# Side-chain replacements in a minibinder against the exodeoxyribonuclease 7 small subunit

The target is the small subunit of exodeoxyribonuclease 7, a bacterial enzyme that degrades single-stranded DNA.

Target sequence: MAKKDSGTATAAGADAPGYEQARDELIDVVRRLETGGTTLEESLALWERGEELAKVCRRWLDGARARLDASLADPAQTSGPDDRG

Starting binder, 93 residues: SSSERLIEAMRRLVREVIEAEGLDPNSPVARLLRGLVILAAKTSDPGRVARALFNVALQEAEDAERVRRVIERAAEESPELREQYERFLAARA

Backbone model:
């Protein structure tokens, strides 16, 4: 089994640090914007970084959802995604 | 959901701030404000992005008192936005 996919799908299965690192950095970017003290240019750069990180996280989540949907072809009940309230 | 209601309230707030401040829709400030709403829809913690939005709107305001009133009115119409605004104010105390 040389490759599971073409690209970054290895991060979705066994390499949790890749996704978690991007998520943690995204949280930090938003925290810095929330705290303030950055210039408008710094804030724009932080927002652009946050958009890049959000795209990374979204690609991982889309891949995980596709694998989950394939696993759930069986009607067996699952708890599904976490609820947000 | 509460997250969807928060993001919708943020979108309305950004529109009202842009109008109240007479911002060019293509200005860096207007782009940043709208970008934060988009980011909120992509993150697991849209509340923190809402608080970043308050900071940017007030920091970049021509008239911070006017923007504060716009935020307060929006918070009266949205319990989700009000919760985040109260947290924002508490963090500044």
């Amino acid at each position: 089994m040389a490759k599971k996919d073409s690209g970054t799908a290895t991060a979705a299965g066994a390499d949790a640090p890749g996704y978690e690192q991007a998520r943690d950095e995204l949280i930090d970017v938003v925290r810095r914007l929330e705290t303030g003290g950055t210039t408008l240019e710094e804030s724009l750069a932080l927002w652009e970084r946050g958009e890049e990180l959000a795209k990374v996280c979204r690609r991982w989540l889309d891949g995980a959802r596709a694998r989950l949907d394939a696993s759930l072809a069986d009607p067996a009940q699952t708890s599904g995604p976490d609820d947000r309230g | 959901s509460s997250s969807e209601r928060l993001i919708e309230a943020m979108r309305r707030l950004v529109r009202e701030v842009i109008e109240a401040e007479g911002l060019d829709p293509n200005s860096p400030v207007a782009r940043l404000l709208r970008g934060l709403v988009i980011l909120a829809a992509k993150t697991s913690d849209p509340g923190r992005v809402a608080r970043a939005l308050f900071n940017v709107a007030l920091q970049e305001a021509e008239d911070a008192e006017r923007v504060r009133r716009v935020i307060e009115r929006a918070a009266e119409e949205s319990p989700e936005l009000r919760e985040q605004y109260e947290r924002f104010l508490a963090a500044r105390a």

The site spans two target helices and the loop between them, G36 to T39. One helix presents L26, V30, L33, E34 and T35, and the other runs through L40, S43, L44, W47 and E51 to R58. The binder meets this surface mainly with its helices 2 and 3.

All structures and effects reported here are computed from models of the complex, not measured. Each design is compared with the parent sequence, meaning the best one up to that point. Replacements are always in the binder.

## V49I

V49, in binder helix 3, packs against target V30. Its replacement by isoleucine is predicted to destabilize the complex, and the model finds no reliable binding mode. Isoleucine adds only one carbon, so the fit here may be tight.

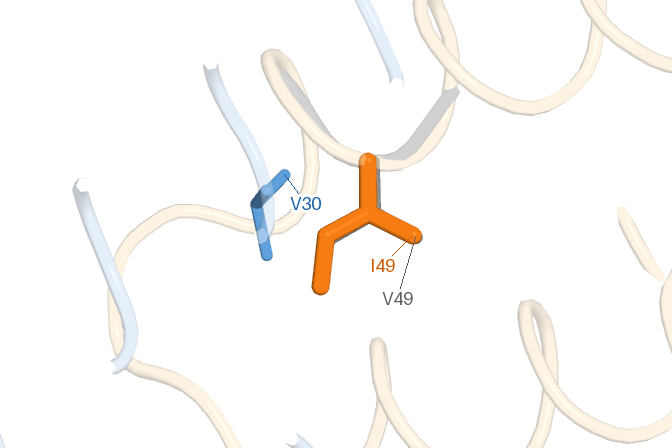
V49I beside target V30, with the old side chain in gray, the new one in orange and target residues in blue. In every panel, a dashed line is a polar contact in that particular model; the discussion ignores those that don't recur across predictions.

## P28I/N55R

P28 in helix 2 grazes target L40 and L44, while N55 in helix 3 hydrogen-bonds to the backbone of target L33. The double replacement scores far below the parent sequence and cannot be placed with confidence. Losing the rigid proline or introducing a long, charged arginine could each be responsible.

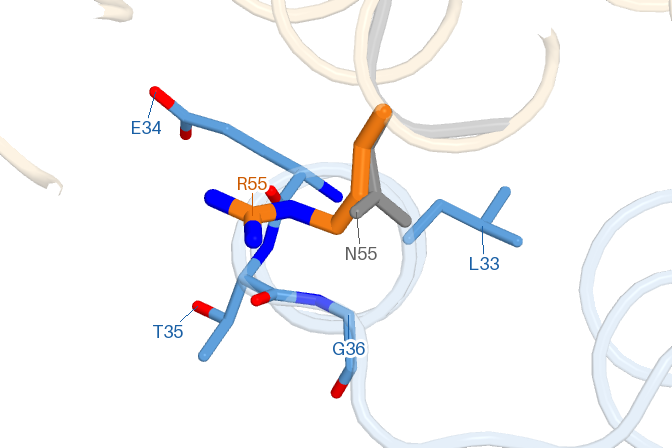
N55R laid onto the parent's pose, with target L33, E34, T35 and G36.

## G35H

Binder G35, in helix 2, forms a hydrogen bond to target W47 through its backbone. With histidine here, predicted affinity falls sharply and the docking becomes uncertain. The absence of a side chain probably lets the tryptophan approach the helix, and an imidazole ring would obstruct it.

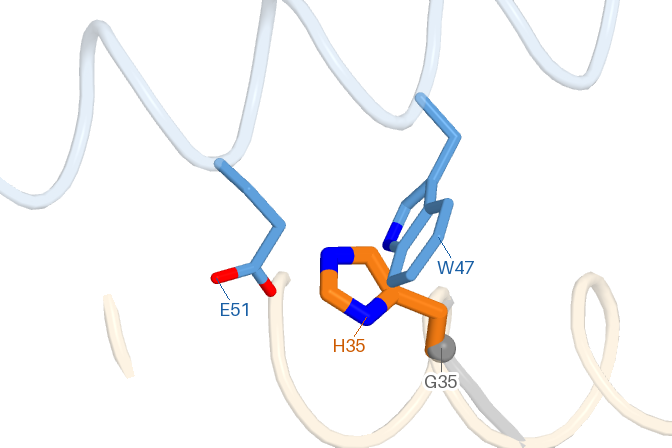
G35H laid onto the parent's pose, with target W47 and E51.

## R48G

R48 in helix 3 packs against target V30 and E34 and forms a salt bridge with E34, but also lies near the like charge of target R31. Glycine leaves predicted affinity essentially unchanged, and the design is not kept. It makes only marginal contact with V30 and E34. The salt bridge thus seems dispensable, perhaps because repulsion from R31 offsets it.

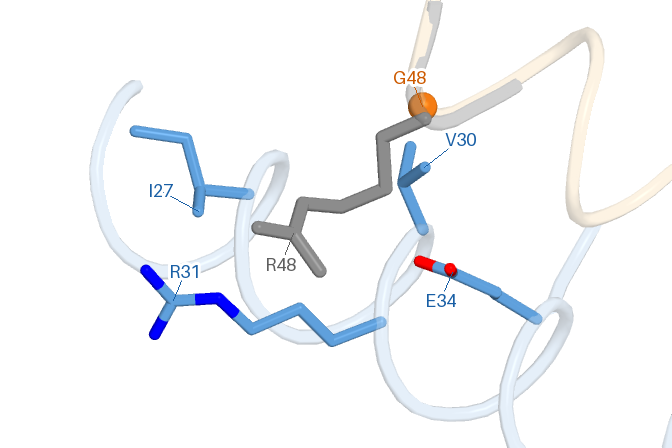
R48G with target I27, V30, R31 and E34.

## R48W

The same arginine, paired with target E34 and resting on V30, now becomes tryptophan. This is predicted to destabilize the complex strongly, and no dependable pose emerges. Since removing the side chain is tolerated, the bulk of the indole is a likelier cause than the lost salt bridge.

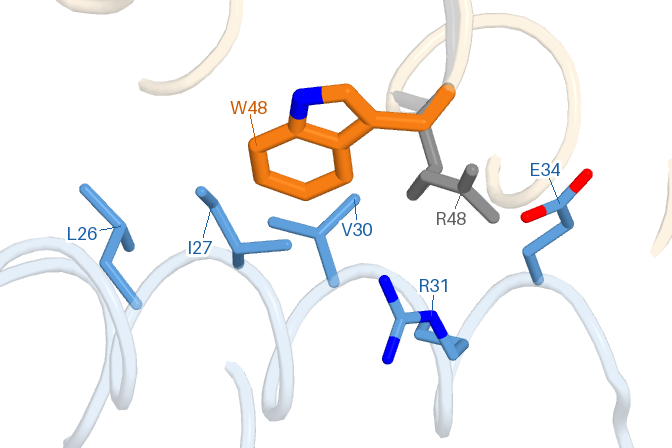
R48W laid onto the parent's pose, with target L26, I27, V30, R31 and E34.

## S1D/V49E

S1, at the binder's amino terminus, has no persistent target contact, whereas V49 sits against target V30. Making both acidic gives a design that scores far below the parent sequence, with no settled orientation. A carboxylate pressed against a nonpolar valine is the more plausible cause, although neither replacement is tested alone.

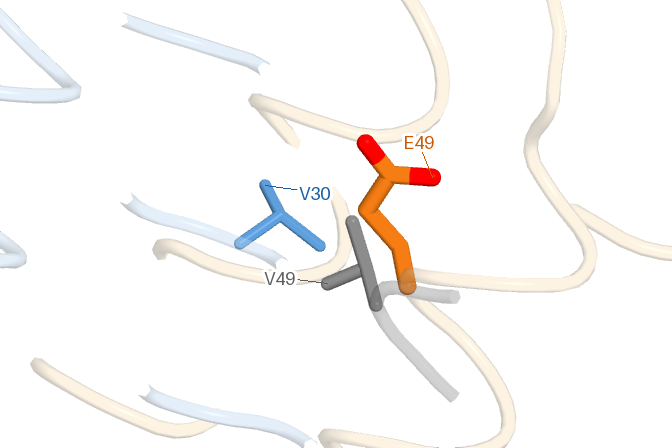
V49E beside target V30.

## P28L

Here leucine alone replaces P28, which lightly touches target L40 and L44. Predicted affinity falls, and the interface is no longer well defined. A larger hydrophobic group might seem suited to two leucines, but proline may matter more for shaping this end of helix 2.

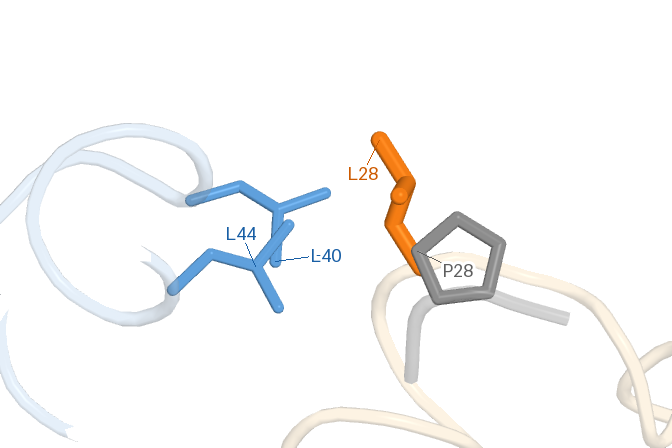
P28L with target L40 and L44.

## R48K

Lysine preserves the positive charge with which R48 pairs with target E34. The design nevertheless scores below the parent sequence and lacks a trustworthy pose. The contacts do not explain why lysine fares worse than glycine, but charge alone evidently does not reproduce the behavior of arginine.

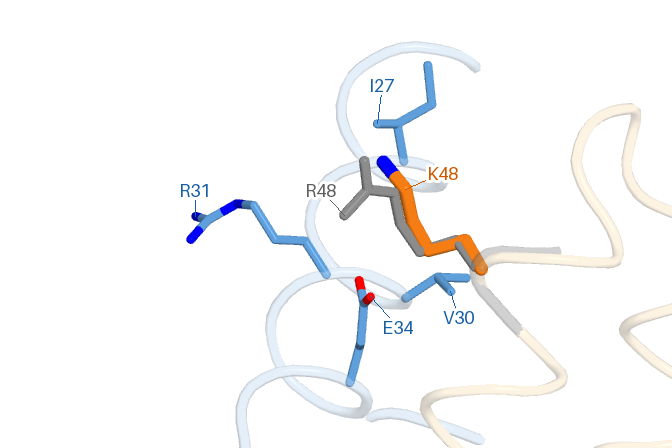
R48K with target I27, V30, R31 and E34.

## N55Q

This replacement lengthens N55, the partner of the target L33 backbone, by one methylene. It is predicted to stabilize the complex substantially, and the design becomes the parent sequence. Q55 gives up that hydrogen bond and packs against target E34, T35 and G36, where the helix turns into the loop. Binder Q59, already bonded to the backbone of target T38, gains a hydrogen bond to that of G37. The longer neutral amide probably seats helix 3 more closely against the loop.

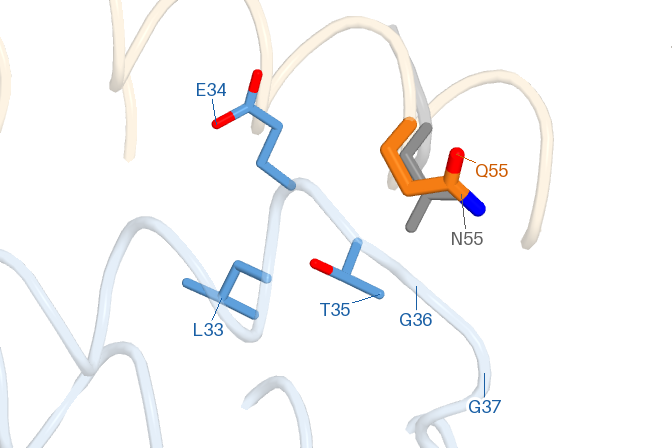
N55Q with target L33, E34, T35, G36 and G37.

## L36F

Binder L36, in helix 2, makes only glancing contact with target L33 and W47. Phenylalanine lowers predicted affinity steeply and leaves the binder without a clear placement. Light contact need not mean spare room: the rigid ring may crowd the target or disturb the binder's own packing.

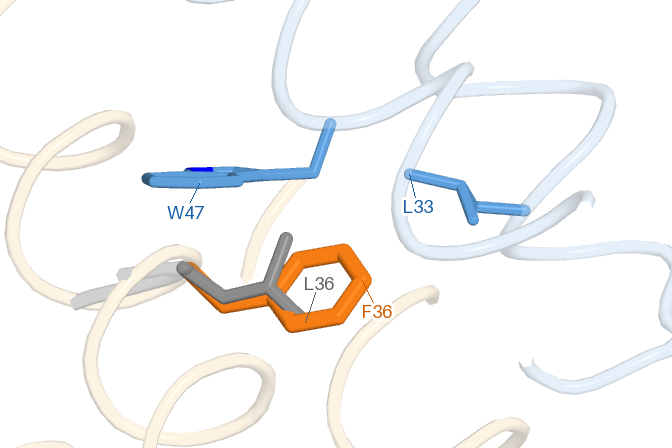
L36F laid onto the parent's pose, with target L33 and W47.

## Q59Y

Q59 in helix 3 hydrogen-bonds to the backbone of target G37 and T38. The tyrosine design scores well below the parent sequence, by a large margin, and its binding mode is unresolved. A flexible amide can both donate and accept hydrogen bonds along the loop, in a geometry that a phenol ring is unlikely to match.

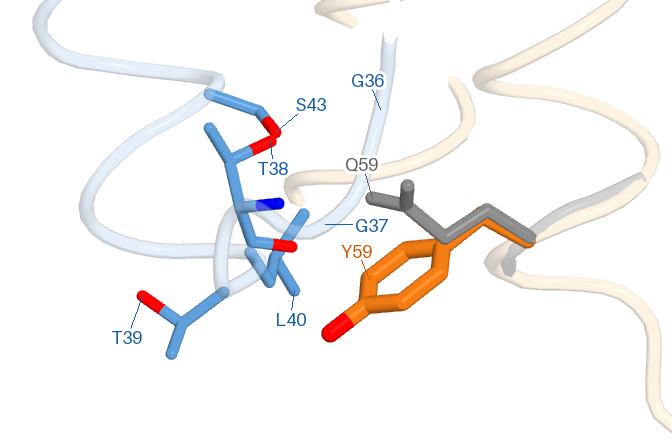
Q59Y laid onto the parent's pose, with target G36 through L40 and S43.

## R51H

Binder R51, in helix 3, lies against target E34 and forms a salt bridge with it. Histidine is predicted to destabilize the complex severely, and no convincing pose remains. Shorter and mostly uncharged, it probably cannot maintain the pairing. Of the two arginines in this helix that engage E34, R51 appears the more important.

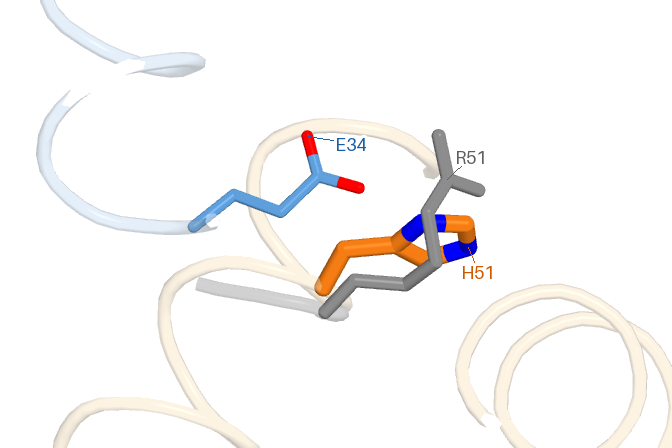
R51H beside target E34.

## L39V

L39 in helix 2, which initially touches target W47 and G50, packs against target E51 in the current parent sequence. Predicted affinity drops greatly with valine, and the model cannot position the binder reliably. Valine has less reach and is less favorable in helices, and either property could loosen this part of the interface.

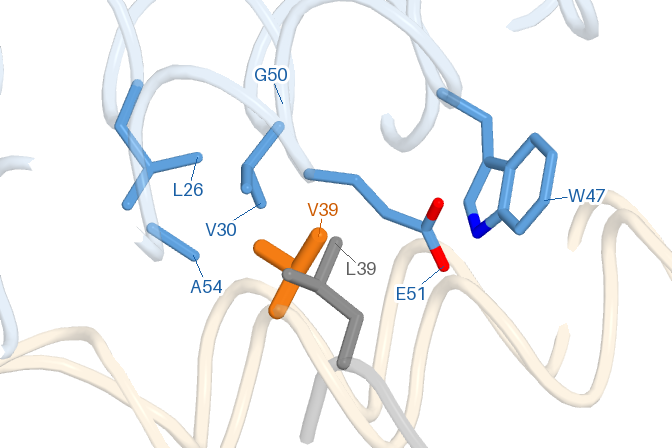
L39V with target L26, V30, W47, G50, E51 and A54.

## G35V/R92E

The backbone of binder G35 bonds to target W47, and R92 in helix 5 bonds to the backbone of target E34. Together the replacements score far below the parent sequence and yield no well-defined complex. Valine may obstruct W47, as proposed for histidine, while glutamate would bring negative charge near E34. Their contributions cannot be separated.

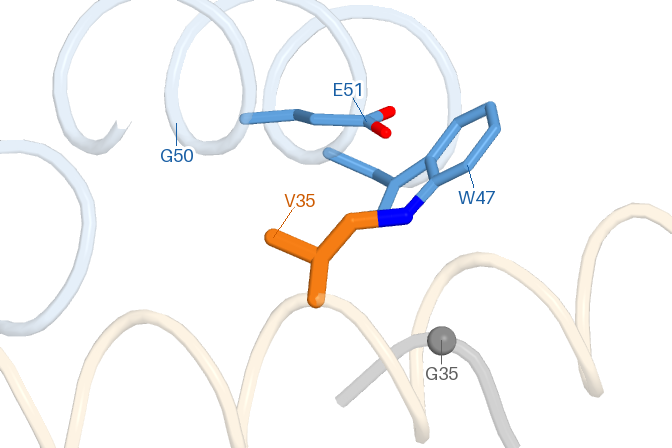
G35V with target W47, G50 and E51.

## R48S/V56N

R48 still packs against target V30 and pairs with E34, while V56, also in helix 3, just brushes target L33. Predicted affinity rises with this pair, and both replacements are carried forward. S48 has little contact with V30 or E34, whereas N56 hydrogen-bonds to the backbone of target L33 and to target S43, linking the two target helices. These bonds are a plausible source of the gain, given that R48G is neutral, but no design isolates either replacement.

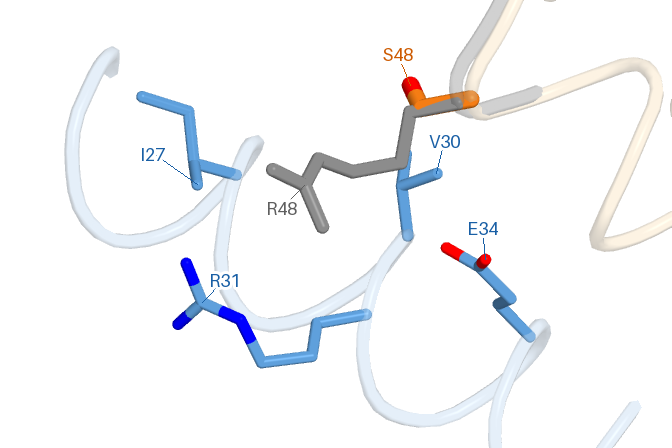
R48S with target I27, V30, R31 and E34.

## E60H

E60, in helix 3, packs against target L40. Histidine at this position is predicted to stabilize the complex, and the replacement is retained. H60 packs against target T39, L40 and S43 and hydrogen-bonds to S43. A largely neutral ring probably suits this uncharged patch better than a carboxylate, offering both a flat packing surface and a polar nitrogen.

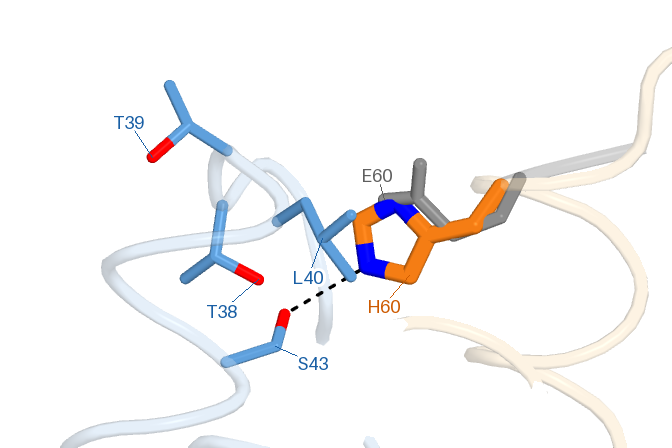
E60H with target T38, T39, L40 and S43.

## The resulting design

The best design is R48S/N55Q/V56N/E60H. It scores far above the starting binder, and its interface is predicted with confidence.

Final sequence: SSSERLIEAMRRLVREVIEAEGLDPNSPVARLLRGLVILAAKTSDPGSVARALFQNALQHAEDAERVRRVIERAAEESPELREQYERFLAARA

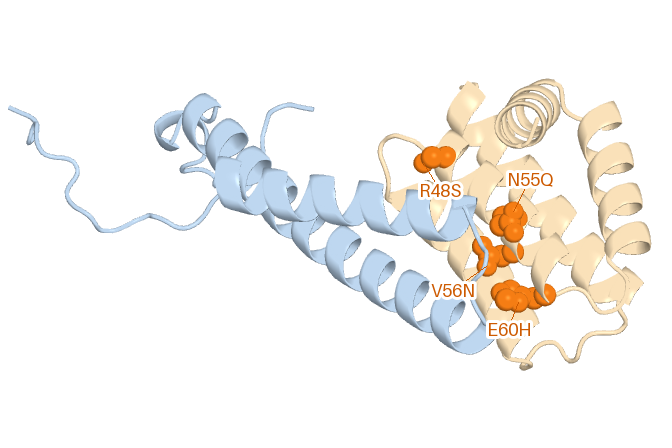
The final complex, with the target in pale blue, the binder in pale orange and the side chains that differ from the start as orange spheres.

## What the predictions favor at this site

The target's loop and its flanks favor neutral, hydrogen-bonding side chains on binder helix 3. Q55 packs against the turn, N56 links target L33 and S43, Q59 bonds to target G37, T38 and S43, and H60 covers target T39, L40 and S43. Tyrosine at position 59 is disfavored.

The nonpolar surfaces favor a close fit over added bulk. Binder P28 and V29 meet target L40, L32 lies against target S43, L44 and W47, V49 meets target V30, and A52 rests on target L33 and E34. Of these, V29, L32 and A52 are never varied. The predictions support keeping glycine at binder position 35, next to target W47, and leucine at 36 and 39. Larger residues at 28, 35, 36 and 49 fare worse in every case tried.

Charge appears useful only in particular places. Binder R51 is best kept opposite target E34, and the untested K42 pairs with target E51. Position 48 can give up its salt bridge and accept a small residue, but lysine and tryptophan are best avoided there.